# Side-chain choices in a minibinder for a MoaD/ThiS family protein

Our target was a MoaD/ThiS family protein from Kocuria.

Target sequence: MTVHYFAAAKAARGVETEELDISDLGNGSPTTLADVLAHLGSAHTEGRASGKTLTEVFARCTFLVDGTSSRREDAVPSTGRLDIMPPFAGG

Starting binder sequence: SSARYRRVLNFYLANLRDNAEDVEAVADYFRLDGELLRGLRDIRAHAIRKGFSKKTIDKLDRKIAEAQ

Every structure and binding effect we will discuss was computed, and none was measured.

## 1. D22L+Y29R

We begin in binder helix 2 with D22L+Y29R. The starting design, our first reference, had no reliable placement on the target, so neither original residue had known partners. With these mutations introduced, predicted affinity fell. The variant could not be placed reliably either, leaving no contacts to explain why.

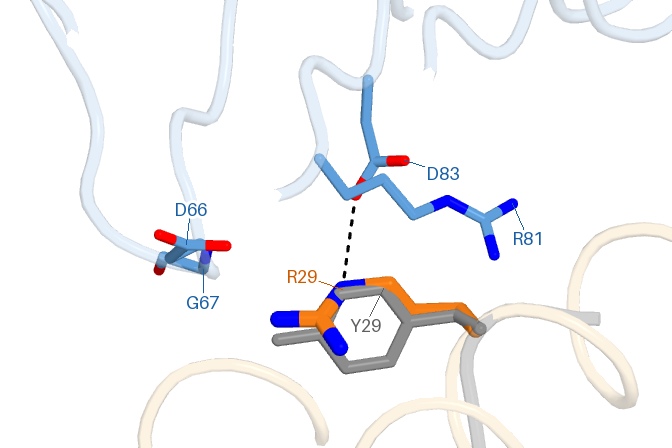
Y29R near target D66, G67, R81 and D83, with the old binder overlaid on the new pose; the old side chain is gray, the new one orange and target residues blue. In every panel, a dashed line is a polar contact in that particular model; some don't hold up in repeat predictions, and the text doesn't count them.

## 2. L32R

Next came L32R, replacing a helix 2 leucine whose partners were likewise unknown. This variant was predicted to bind far better and became the reference. Binder R32 formed a salt bridge with target E16, hydrogen-bonded to the backbone of target Y5 and E16, and lay against target F6. Arginine's reach, charge and hydrogen-bond donors probably anchored the helix, despite the positive target K10 nearby.

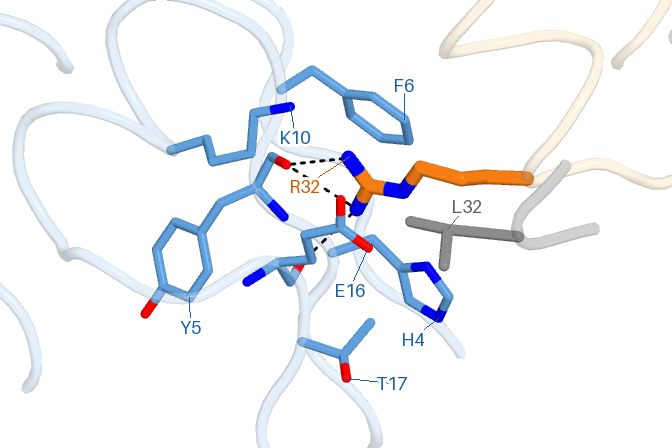
L32R beside target Y5, F6, K10 and E16.

## 3. F11S+D33L

Binder F11, in helix 1, rested on target T62 and M85, while binder D33, in helix 2, paired with target R81. As a result of F11S+D33L, predicted affinity decreased sharply. No dependable binding arrangement remained. Losing the aromatic ring, the salt bridge or both could have been responsible.

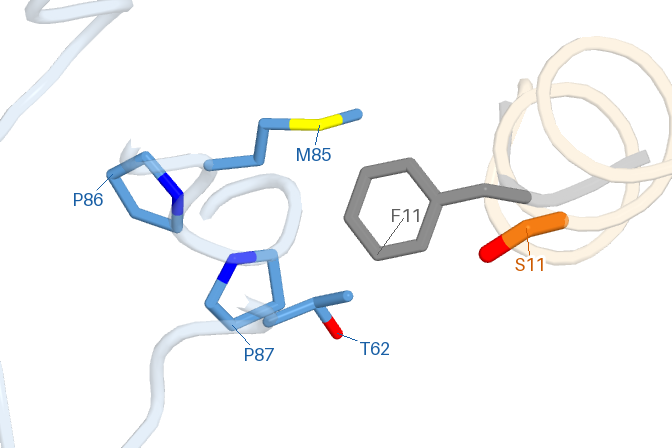
F11S overlaid on the earlier pose, near target T62 and M85.

## 4. F11H+D22W

F11H+D22W changed that same phenylalanine along with helix 2's D22, which touched target F88. The binder carrying this pair underperformed the reference in predicted binding. Its W22 still met target F88, but its H11 only grazed target M85, and other contacts rearranged. Histidine may have been too polar for that patch, though the tryptophan could also have contributed.

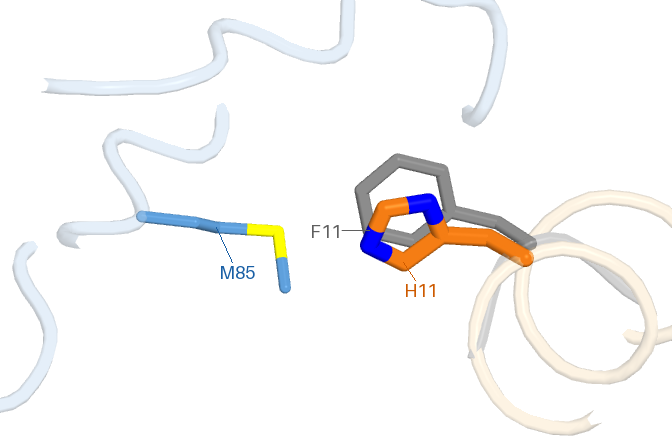
F11H near target M85, with the old binder overlaid on the new pose.

## 5. L16F+D28H

Binder L16, in the loop after helix 1, leaned on target F88, and helix 2's D28 formed a salt bridge with target K10. With L16F+D28H introduced, modelled affinity fell steeply. The binder's placement became uncertain. Histidine lacked the negative charge suited to that lysine, and phenylalanine may have crowded the loop; we could not separate these effects.

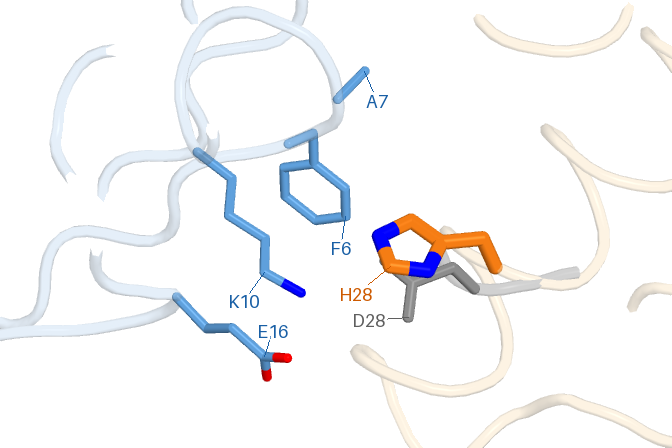
D28H beside target F6, K10 and E16.

## 6. R32D

R32D reversed the charge of the binder arginine that held target E16 and the neighboring backbone. This variant was expected to bind far worse. It found no convincing position on the target. Aspartate probably repelled the glutamate, and it could not donate arginine's hydrogen bonds.

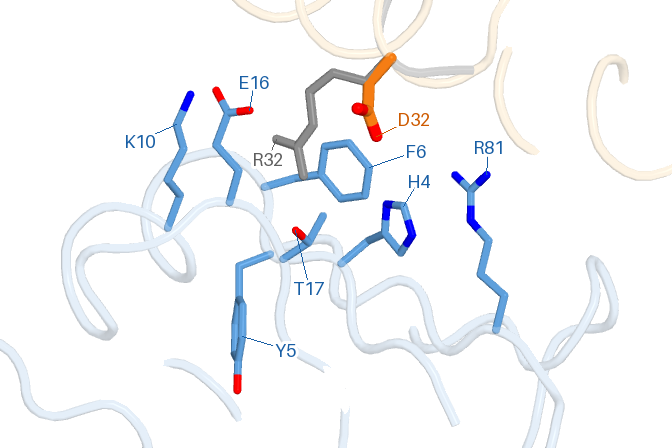
R32D overlaid on the earlier pose, near target Y5, F6 and E16.

## 7. D22E

D22E added one methylene to the binder side chain touching target F88. As a result, computed affinity decreased. Binder E22 kept that contact, but binder R32 lost its salt bridge to target E16. The longer side chain may have altered how helix 2 sat.

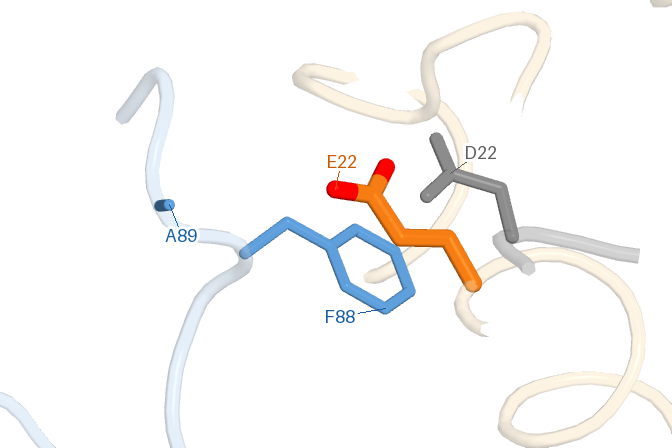
D22E beside target F88 and A89.

## 8. R7V+D28L

Now consider R7V+D28L. Binder R7, in helix 1, lay against target L64 and hydrogen-bonded to the backbone of target G67; binder D28 paired with target K10. The mutated binder fell far short of the reference in predicted binding. Its contacts could no longer be assigned, plausibly because hydrocarbon side chains could replace neither polar interaction.

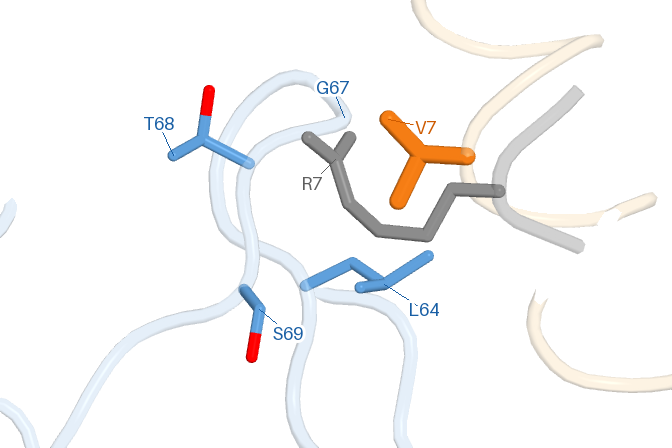
R7V beside target L64, G67 and T68.

## 9. A25Y+Y29W

In binder helix 2, A25 just brushed target F88, while Y29 covered target F6 and M85 and hydrogen-bonded to target D83. With A25Y+Y29W introduced, predicted affinity held about steady, and the reference stayed.

Binder Y25 spread across target F6, A7, M85, P86 and F88, and binder W29 retained the hydrogen bond. Elsewhere, however, binder V8 left target M85 and binder R17 lost its backbone hydrogen bond to target A89. Gains and losses may have cancelled.

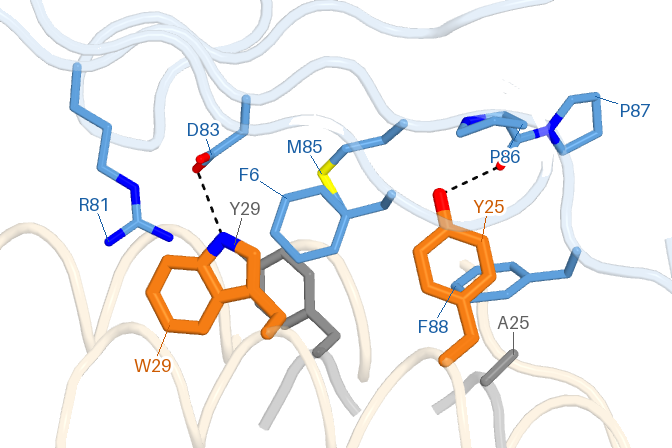
A25Y+Y29W against target F6, D83, M85, P86 and F88.

## 10. A65K

A65K took us to binder helix 4, where the alanine had no consistent target partner. The variant was predicted to bind worse. Lysine found no lasting partner either, although binder V8 lost touch with target M85. The local contacts did not explain this result.

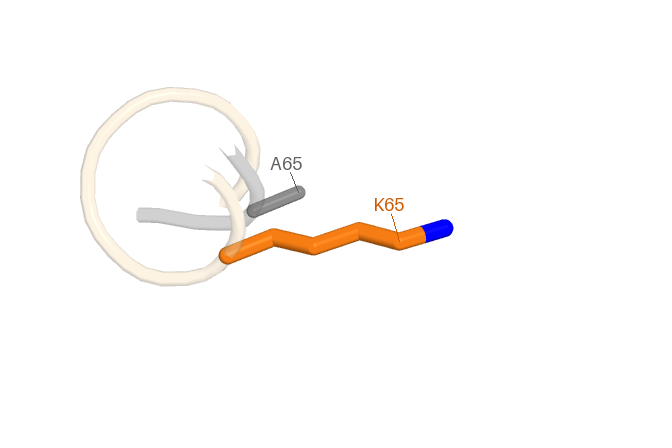
A65K, with no target residue close enough to draw.

## 11. N15D+R32A

Binder N15, in helix 1, touched target F88, and binder R32 engaged target Y5, F6 and E16. As a result of N15D+R32A, expected affinity dropped greatly. No well-defined complex emerged. Trimming away the arginine was a likely cause, though the new aspartate was never tested alone.

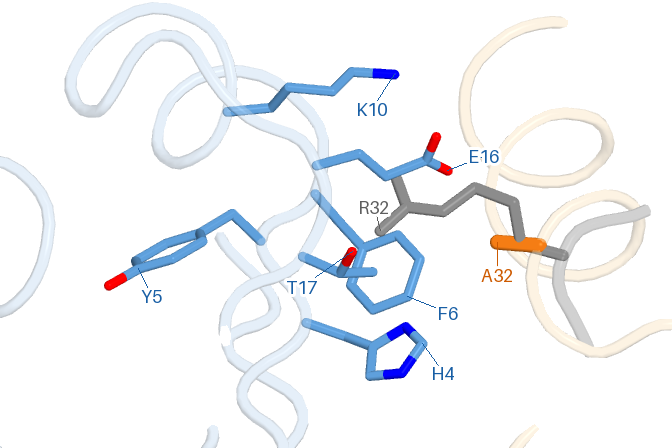
R32A near target Y5, F6 and E16.

## 12. F11W

F11W enlarged the binder ring resting on target T62 and M85. The binder carrying it heavily underperformed the reference in modelled binding. It lost its defined placement, suggesting that being aromatic was insufficient here: tryptophan was probably too bulky or poorly shaped for the site.

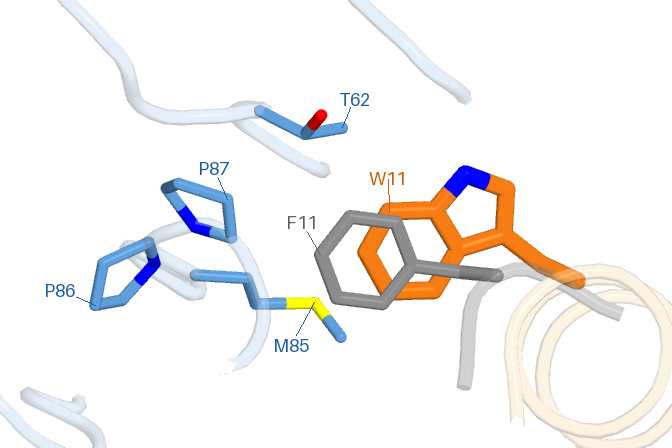
F11W near target T62, M85, P86 and P87.

## 13. Y12F+D22E

Binder Y12, in helix 1, contacted target M85 and F88, and binder D22 also met that F88. With Y12F+D22E introduced, predicted affinity rose, and both mutations joined L32R in the reference.

Binder F12 kept the tyrosine's partners and added target L64, while binder F11 traded target M85 for L64. Because D22E alone had been unfavorable, removing the hydroxyl probably drove the gain, perhaps by letting helix 1 settle onto this nonpolar surface.

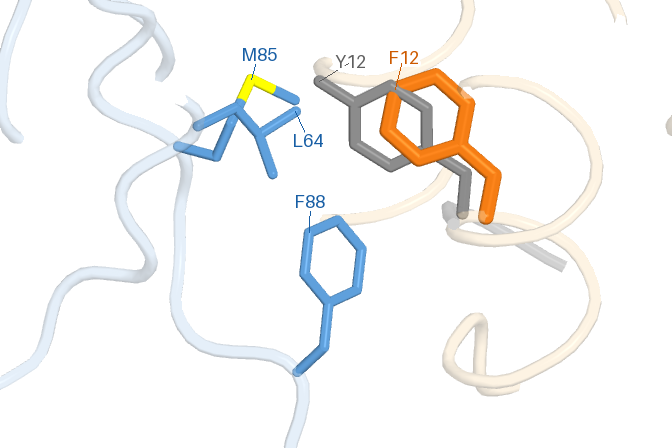
Y12F against target L64, M85 and F88, with the old binder overlaid on the new pose.

## 14. D33S

D33S replaced the binder aspartate paired with target R81. This variant was predicted to bind far worse than the new reference. Where it sat became unclear. Serine was still polar but uncharged, so this single mutation pointed to the salt bridge itself as important.

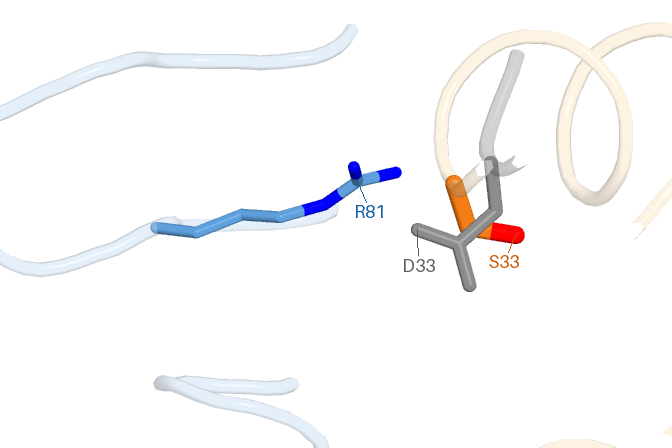
D33S near target R81.

## 15. R17I

In the binder loop, R17 lay against target A89. As a result of R17I, computed affinity decreased sharply. Binder I17 only skimmed target A89 and G90, and helices 1 and 2 both lost contacts, although binder L16 regained target F88. A branched, hydrophobic side chain may have suited the loop poorly.

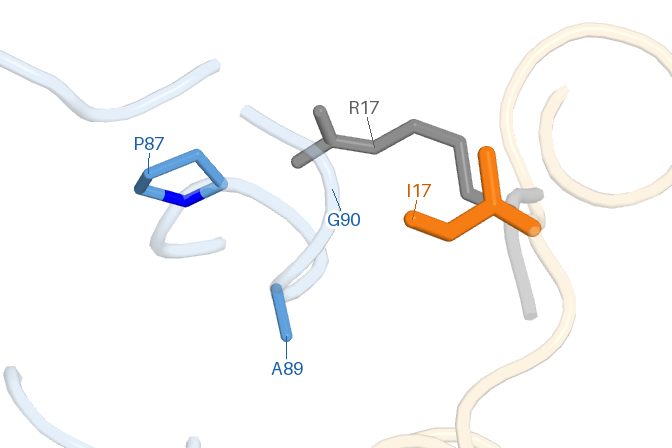
R17I beside target P87, A89 and G90.

## 16. D28E+R32V

D28E+R32V changed the binder's salt-bridge partners for target K10 and E16, respectively. The resulting binder lagged far behind the reference in predicted binding. Its E28 preserved the bridge to target K10. Its V32 touched target H4, F6 and E16 but offered no charge or side-chain hydrogen bonds, making valine the likelier cause.

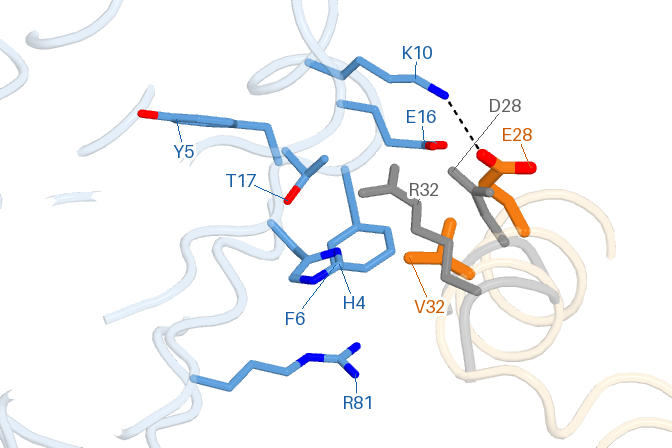
D28E+R32V beside target H4, F6, K10 and E16.

## 17. F12I+R17K

Binder F12 spanned target L64, M85 and F88, and binder R17 met target A89. With F12I+R17K introduced, modelled affinity fell. The binder shifted, its I12 reaching only target F88 and its K17 holding no regular contact. Reduced hydrophobic coverage, a looser loop or both may have mattered.

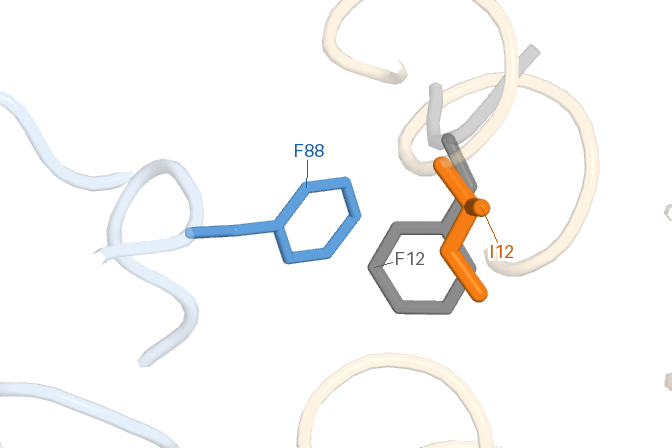
F12I near target F88, with the old binder overlaid on the new pose.

## 18. E21D+R32Y

In binder helix 2, E21 touched target A7 and P86, while R32 held target Y5, F6 and E16. The E21D+R32Y variant was expected to bind far worse. It yielded no trustworthy arrangement. Tyrosine probably could not replace arginine's charged network, though shortening the acid may also have hurt.

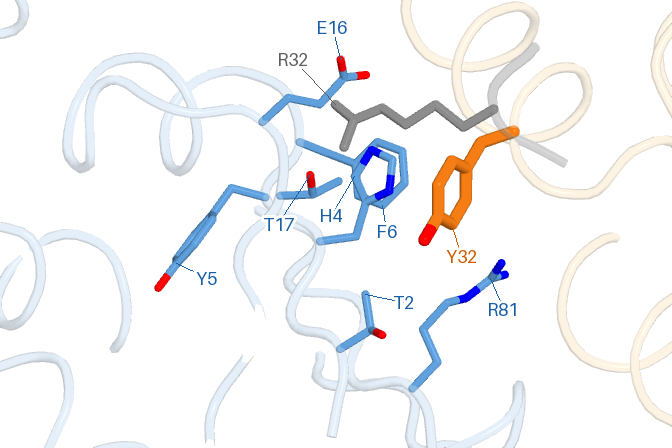
R32Y near target H4, Y5, F6 and E16.

## 19. R17S+A25I

Binder R17 rested on target A89, and binder A25 now touched target P86. As a result of R17S+A25I, predicted affinity increased greatly, and both mutations were kept.

Binder I25 nestled among target F6, A7, P86 and F88. Binder S17 retained target A89, while binder N15 gained backbone-to-backbone hydrogen bonds with target G90 and G91. Isoleucine plausibly filled a nonpolar gap while serine made room for the target's tail, but neither was tested alone.

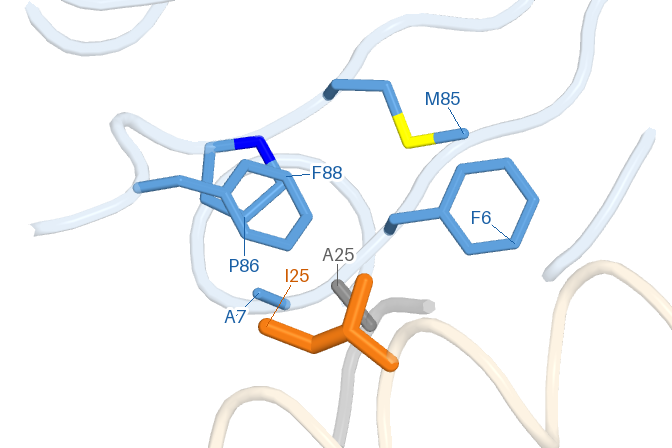
A25I among target F6, A7, P86 and F88.

## What the predictions favored

The best design overall carried Y12F+R17S+D22E+A25I+L32R and was predicted to bind far better than the start, with a well-defined interface.

Final binder sequence: SSARYRRVLNFFLANLSDNAEEVEIVADYFRRDGELLRGLRDIRAHAIRKGFSKKTIDKLDRKIAEAQ

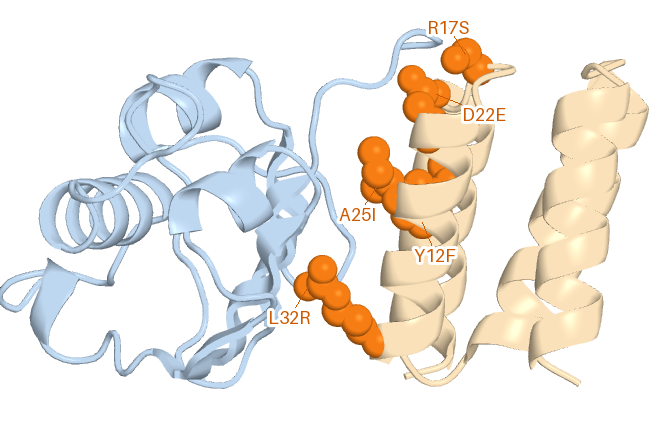
The whole final complex, with the target pale blue, the binder pale orange and side chains that differ from the start as orange spheres.

So what did this target want? First, the predictions favored matched polar groups along binder helix 2. Arginine at 32 reached the backbone of target Y5 and E16, and aspartate at 33 paired with target R81. An acid at 28 paired with target K10, although its contribution was never isolated.

Second, they favored well-fitted hydrophobic side chains: phenylalanines at binder positions 11 and 12 over target L64, M85 and F88, and isoleucine at 25 against target F6 and P86. That isoleucine came with a small, polar serine at binder position 17, and with backbone pairing between binder N15 and the target's terminal glycines.

The changes to avoid, by these predictions, were removing the charge at binder position 32 or 33, or placing tryptophan at 11 or isoleucine at 17. Larger aromatics at 25 and 29 together brought no predicted gain, so fit appeared to matter more than bulk.